# Substitutions in a minibinder against a DUF4738 domain-containing protein

The target is a bacterial DUF4738 domain-containing protein.

Target sequence: MKISTCLCLLGFLACLSCKSDAKSGEAERTDLHVVAKPDMQDKSSERMPISDVTTRFRFRGKPCEAQVFRTPDETLPRVKDEEGNEYVDNRITLRITSEGKTLVDRSFTKDNFASVVEPRFLQHSIFEGLVYDTVTSQGVVFAASVSYPQSDLYVPIRLTLTSGGHIAMETEDLLDTYTDGGE

Starting binder sequence: MVRSKKDFFKELYEALVKYLKSKSDILSEEEIEEYLSIFRETEDGPPPDIVRVFREIVNEVESLQ

Modelled complex:
């Protein structure tokens, strides 16, 4: 088995580790207290980097692309942690095209997952990610996550885009399949 | 529900090790280690596509049979 095939499929992974956190703040000024003047929307709230990832896959014999664009959205309610730190929540746009034709063009916020995420956790979470997973006979599957900001705690969500444009959501069950939970 | 990212990764890694070793009739120890090397944390913790990585490794090995 050639391992390089797996490596090619992992190629979009780099976006996480290169948050361009080297936003070398243009604030090179020796400032005693306030380049961080209350530019009220930015310097007091934490933001995830913008992410724009395209994944190519085949579905029902046709080449497809999924473009996933995550951005902080200033119009969404801020999220506060227990220490009072504020975080800007994200909006994620998903566009799936095949042979030049748009099949899916959807915008998601964390509230789209209210049916599978306990309300208090959702309230204190940000919409962290949406990534292509696989295809099945039922549709195209993505892994979504909502998380406490800057925390190890999250809810992984399996999101399936079925024929006819419907969306099914459920908790992630991968471990059940591979840990002898199967029948 | 709510999971720890590190715990979920550890559980998936352990499941993958068990699965790959169950295929020792078609995989050498070196091949098993190569697959496991793909399934690892980045500097920022588990990558967000870890479920896809797991599934693709399993699917590739299944295709050898």

All structures and binding changes described here are computational predictions, not measurements.

## Step 1: S4A, E56D

Binder S4 hydrogen-bonds to target D152, while binder E56 makes no lasting contact. With S4A and E56D, computed binding goes down sharply. A4 only grazes the target and D56 stays unengaged, so the lost hydroxyl is the likelier cause. The starting design remains the running best.

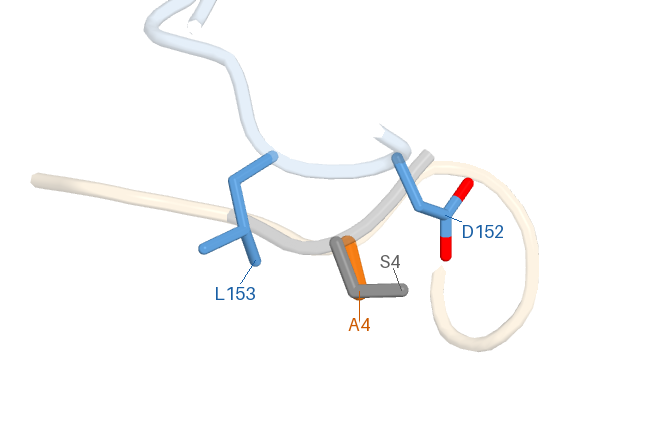
S4A beside target D152 and L153, with the old side chain gray, the new one orange and target residues blue. In every panel, a dashed line is a polar contact in that particular model; a bond that most other predictions lack is treated as absent in the text.

## Step 2: Y35D, L64P

Y35D and L64P replace two helical residues: Y35 brushes target M1 and I3, and L64 rests against target M1. The pair is predicted to impair binding severely. The binder can no longer be placed reliably, perhaps because aspartate and proline both suit helices poorly.

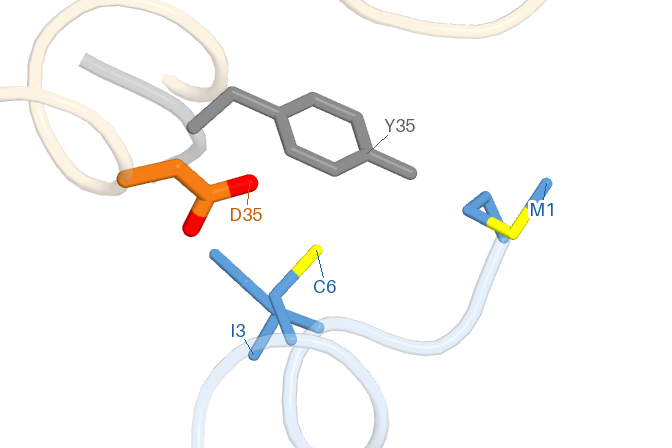
Y35D, overlaid on the earlier pose, near target M1, I3 and C6.

## Step 3: A15S, L64K

A15S alters a residue that skims target Y178 and T179, and L64K replaces the leucine against target M1. The predicted effect is negative. S15 hydrogen-bonds to the backbone of target Y178, but K64 is unengaged, and the repositioned binder loses the contacts of L12 and V51 with target L174. Lost nonpolar packing may outweigh the new bond.

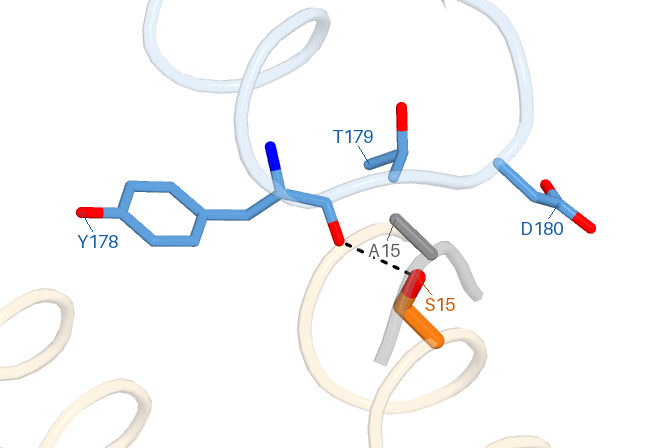
A15S beside target Y178, T179 and D180.

## Step 4: K6D, F54Y

Binder K6 holds target D152 through packing and a backbone hydrogen bond, and F54 lies against target L174 and Y178. K6D with F54Y is predicted to stabilize the complex, and both enter the running best.

The binder settles differently: Y54 stays on target Y178, R3 gains a salt bridge to target D173, and K5 a hydrogen bond to target S147. D6 keeps the backbone bond but brings like charges together, so the gain may come from the rearrangement.

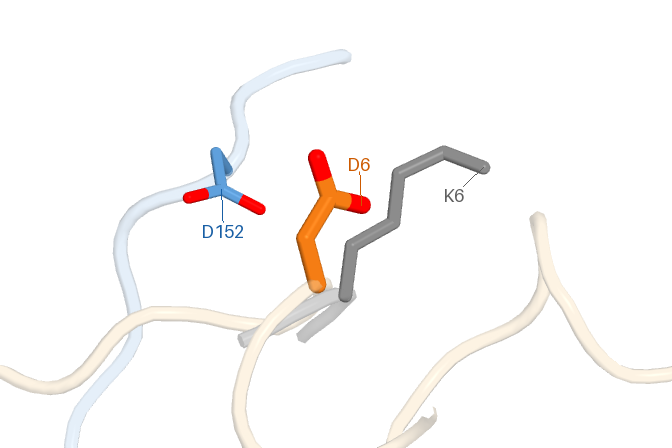
K6D beside target D152.

## Step 5: K5M, L12Y, S63A

Binder K5 forms a salt bridge with target E128 and hydrogen bonds with target S147, S151 and D152. L12 touches target Y178, and S63 has no steady partner. K5M, L12Y and S63A are predicted to diminish binding greatly, leaving no dependable binding mode. Methionine cannot reproduce lysine's charged tip, a plausible cause, though the bulkier Y12 could contribute.

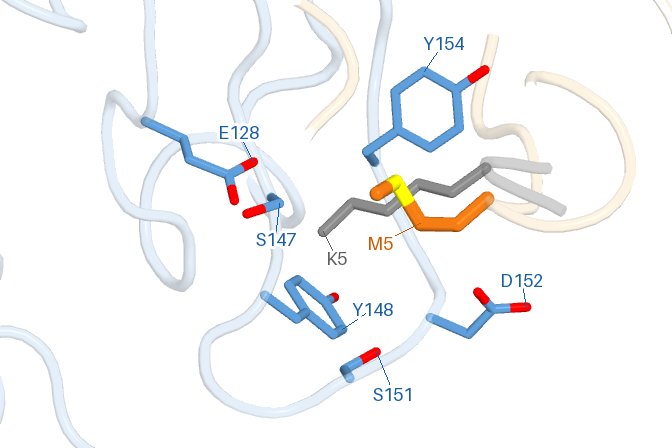
K5M among target E128, S147, S151, D152 and Y154.

## Step 6: V51S, E60I

V51S replaces a valine set against target V131 and Y178, and E60I a glutamate that grazes target F12. Computed binding goes down steeply, and the binder's placement becomes uncertain. A small polar serine probably suits this nonpolar patch poorly.

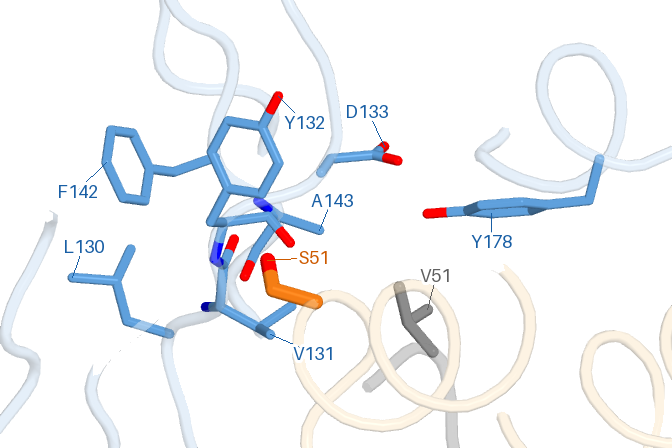
V51S, overlaid on the earlier pose, near target V131, D133 and Y178.

## Step 7: E11W, P48F

Binder E11 touches target L175, while P48 nestles against the target strands at G129–V131, A144 and S145. E11W and P48F are predicted to destabilize the complex severely. No reliable arrangement emerges, possibly because one or both aromatic rings are too large to fit.

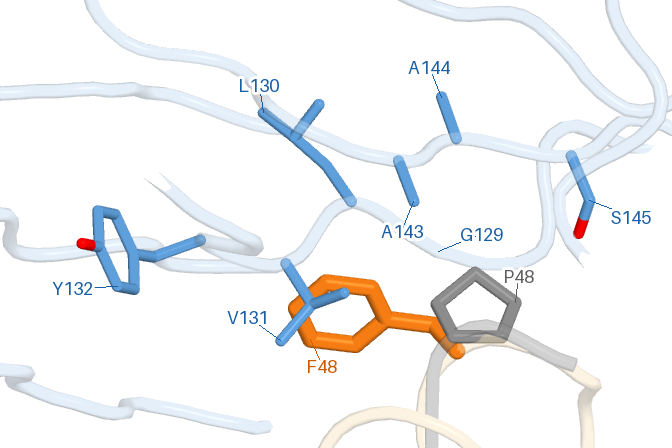
P48F, overlaid on the earlier pose, near target G129, V131 and S145.

## Step 8: P46N, P48I

P46N changes a loop proline touching target M48 and E128, and P48I the proline on the target strands. The predicted effect is strongly negative. N46 keeps only target E128, whereas I48 retains the strand contacts and adds target A143. The contacts explain little here; losing proline rigidity at the start of helix 3 may matter.

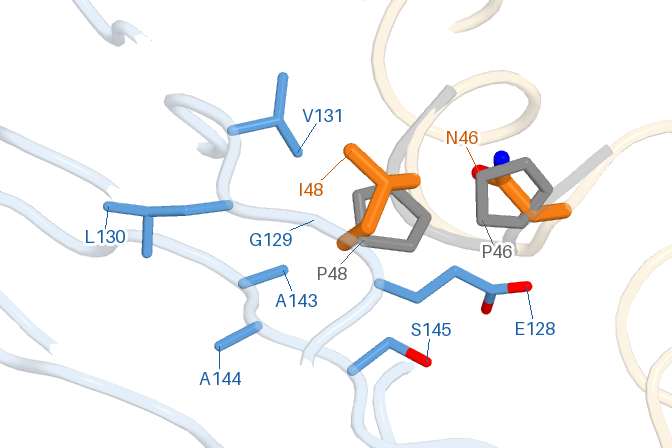
P48I and P46N beside target E128, V131, A143 and S145.

## Step 9: F8M, P46H

Binder F8 leans on target L175 and Y178, and P46 on target M48 and E128. Together, F8M and P46H are predicted to impair binding. H46 keeps its neighbors and adds a hydrogen bond to target E128, but M8 trades its partners for target Y154. The new bond may not repay the lost aromatic packing.

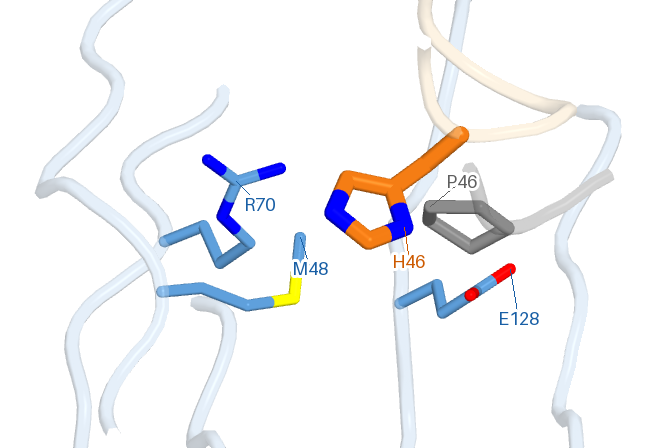
P46H beside target M48, R70 and E128.

## Step 10: K5H, F8N

K5H replaces the lysine paired with target E128, and F8N the ring against target L175 and Y178. Computed binding goes far down, with no trustworthy placement. Histidine is shorter than lysine and mostly neutral, and asparagine is small and polar, so both anchors are probably compromised.

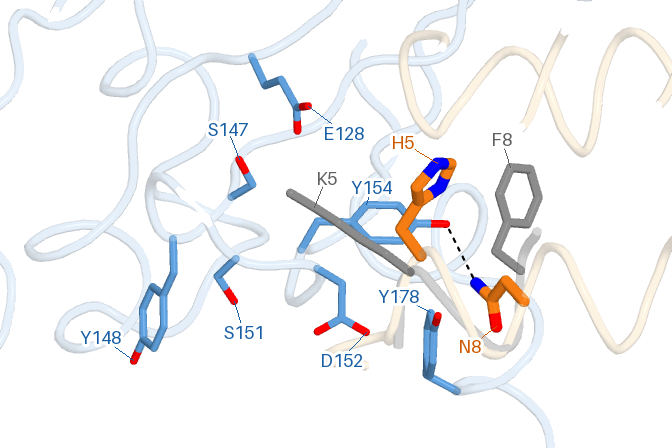
K5H and F8N near target E128, D152, Y154 and Y178.

## Step 11: E11H, L12I

In helix 1, E11 contacts target L175 and L12 contacts target Y178. E11H with L12I is predicted to diminish binding sharply. The complex is too uncertain for contacts to explain this, although β-branched isoleucine might disturb the helix's packing.

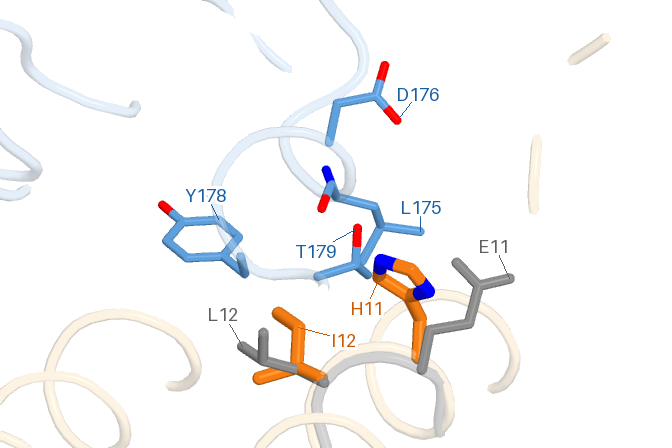
E11H and L12I, overlaid on the earlier pose, near target L175 and Y178.

## Step 12: M1P, P48E

Binder M1 lightly brushes target Y154–P156 and T171, and P48 sits on the target strands around V131. With M1P and P48E, computed binding goes up, giving a new running best.

P1 rests on target T171. E48 still touches target G129 and V131, and adds a salt bridge to target R70 and a hydrogen bond to the G129 backbone. Unlike phenylalanine or isoleucine, glutamate offers a flexible stem with a polar tip, which may suit this site, though its effect is not separated from that of P1.

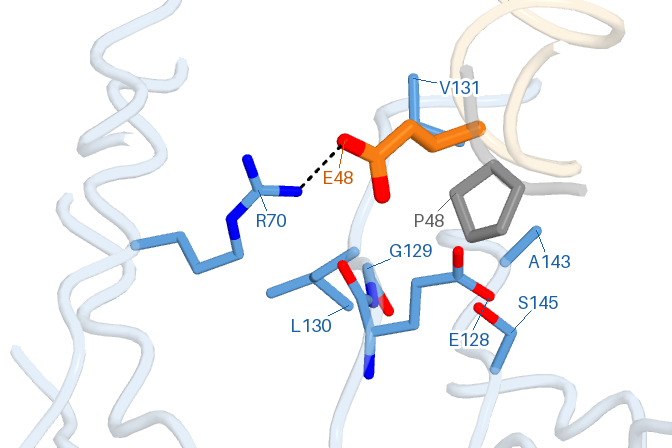
P48E among target R70, G129, V131 and S145.

## Step 13: R3I, E48Q, R52L

Binder R3 lies along target Y154 and P156, E48 pairs with target R70, and R52 touches target V131. R3I, E48Q and R52L are predicted to destabilize the complex greatly. I3 preserves the backbone bond to target Y154 and L52 still meets target V131, but the salt bridges from position 48 to target R70 and from K5 to target E128 disappear. Weaker charge pairing is a likely contributor.

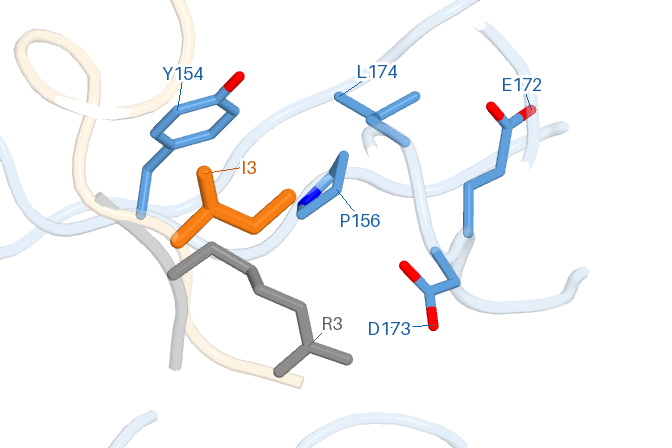
R3I beside target Y154, P156 and L174.

## Step 14: E34L, E60K

Binder E34 has no persistent partner, and E60 only skims target C6. After E34L and E60K, computed binding is essentially unchanged, and neither is kept. Neither new residue engages the target, which probably explains the tolerance.

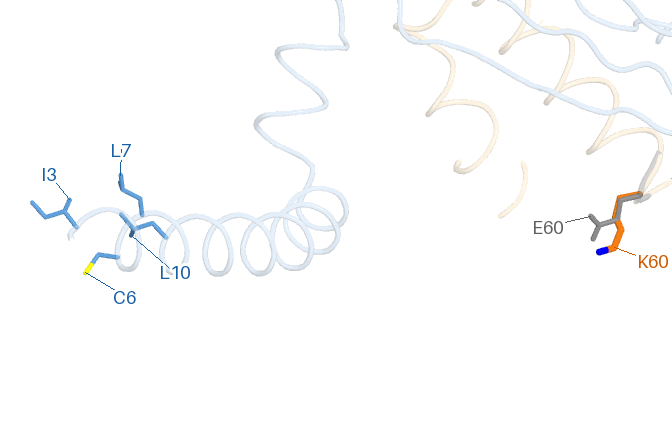
E60K near target I3, C6, L7 and L10.

## Step 15: F8Y, R55F

Binder F8 contacts target L174 and Y178, while R55 touches target Y178 and grips target D133 by a salt bridge and a hydrogen bond. For F8Y with R55F, the predicted effect is strongly negative. The binder moves, leaving Y8 in faint contact with target Y154 and F55 against target V131. Losing the charge pair and forcing a hydroxyl into nonpolar packing could both be costly.

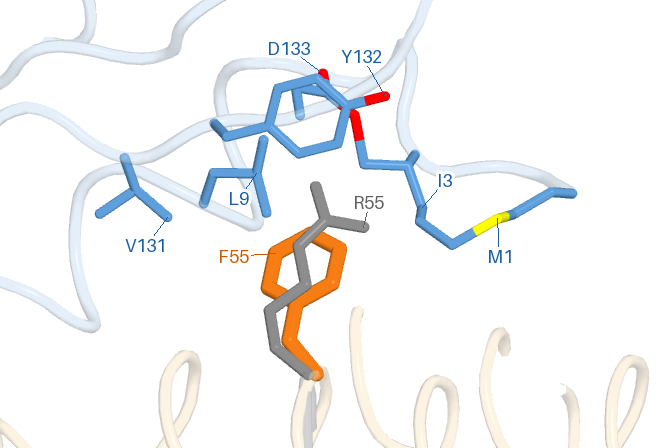
R55F, with the old binder overlaid on the new pose, near target V131, Y132 and D133.

## Step 16: D6K, A15I, V51I

Binder D6 sits beside the like-charged target D152, A15 is unengaged, and V51 touches target V131, D133 and Y178. D6K, A15I and V51I are predicted to boost binding, and all three join the running best.

I15 now reaches target Y178, and I51 spans target V131 and Y178. E48 gives up target R70 and bonds to the backbone of target S145. Fuller nonpolar packing and relief of repulsion by the restored K6 are both plausible reasons.

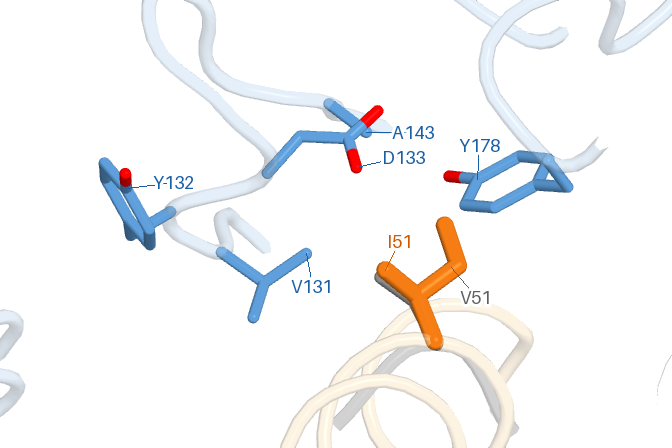
V51I among target V131, D133, A143 and Y178.

## Step 17: R3F, P47L

Binder R3 lies against target Y154, P156 and D173, and P47 against target Y154. R3F and P47L are predicted to impair binding. F3 keeps these contacts and L47 adds target S145, but P1 leaves target T171. E48 regains target R70 while losing strand packing and approaching the like-charged target E128. That displacement, or the missing positive charge near target D173, may be responsible.

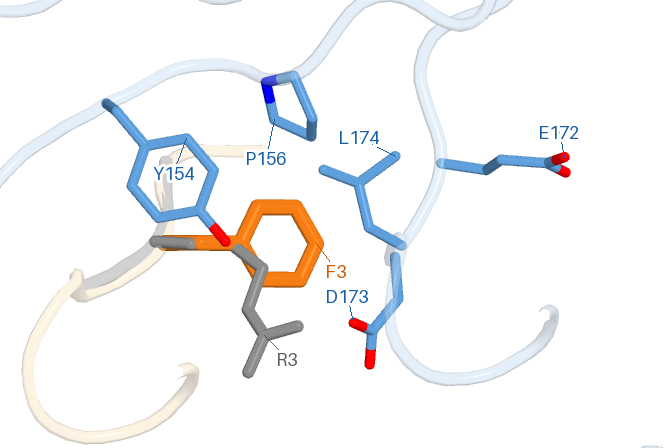
R3F beside target Y154, P156 and D173.

## Step 18: Y35I, R52M

Binder Y35 now lacks a steady contact, and R52 rests on target V53 and V131. With Y35I and R52M, computed binding goes down markedly. In an altered orientation, I35 meets target L9 and L13, M52 keeps only target V53, and both F8 and L12 leave target Y178. The new contacts appear to be a poor exchange for that packing.

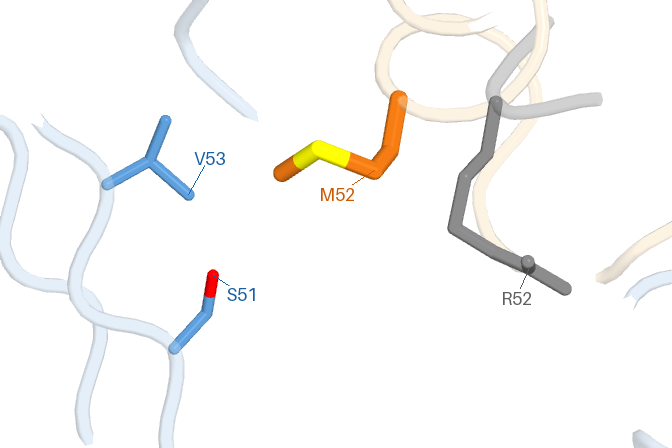
R52M, with the old binder overlaid on the new pose, near target S51 and V53.

## The resulting design

The overall best design comes from step 16 and differs from the start by M1P, A15I, P48E, V51I and F54Y. Its interface is confidently modelled, and its computed binding is far better than that of the starting design.

Final binder sequence: PVRSKKDFFKELYEILVKYLKSKSDILSEEEIEEYLSIFRETEDGPPEDIIRVYREIVNEVESLQ

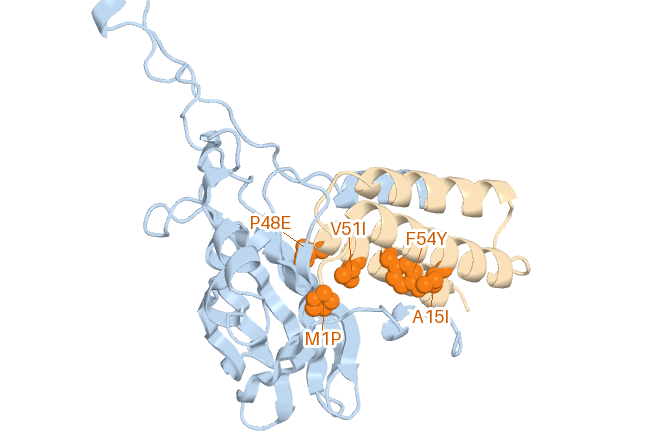
The final complex, with the target pale blue, the binder pale orange and side chains that differ from the start as orange spheres.

## What this target wants from a binder

Because the substitutions come in groups, preferences at single positions are inferences. Near the binder's N-terminus, the predictions favor polar recognition: R3 pairs its backbone with target Y154 and lies near acidic D173, S4 offers a hydroxyl to target D152, and K5 bridges to target E128. Position 6 bonds through its backbone and accepts either charge, with lysine in the best design.

Around target Y178, they favor a nonpolar and aromatic cluster of binder F8, L12, I15, I51 and Y54. Along the target strands, they favor prolines at binder positions 46 and 47, a glutamate at 48 that can both pack and hydrogen-bond, R52 against target V131, and R55 paired with target D133.

The predictions argue against stripping these charges or the S4 hydroxyl, making positions 8 or 51 more polar, and placing bulky hydrophobic residues at 48. Variants that replace E11 or Y35 also fare poorly, for less clear reasons. An added hydrogen bond or peripheral contact is not expected to help when it comes at the cost of the central packing.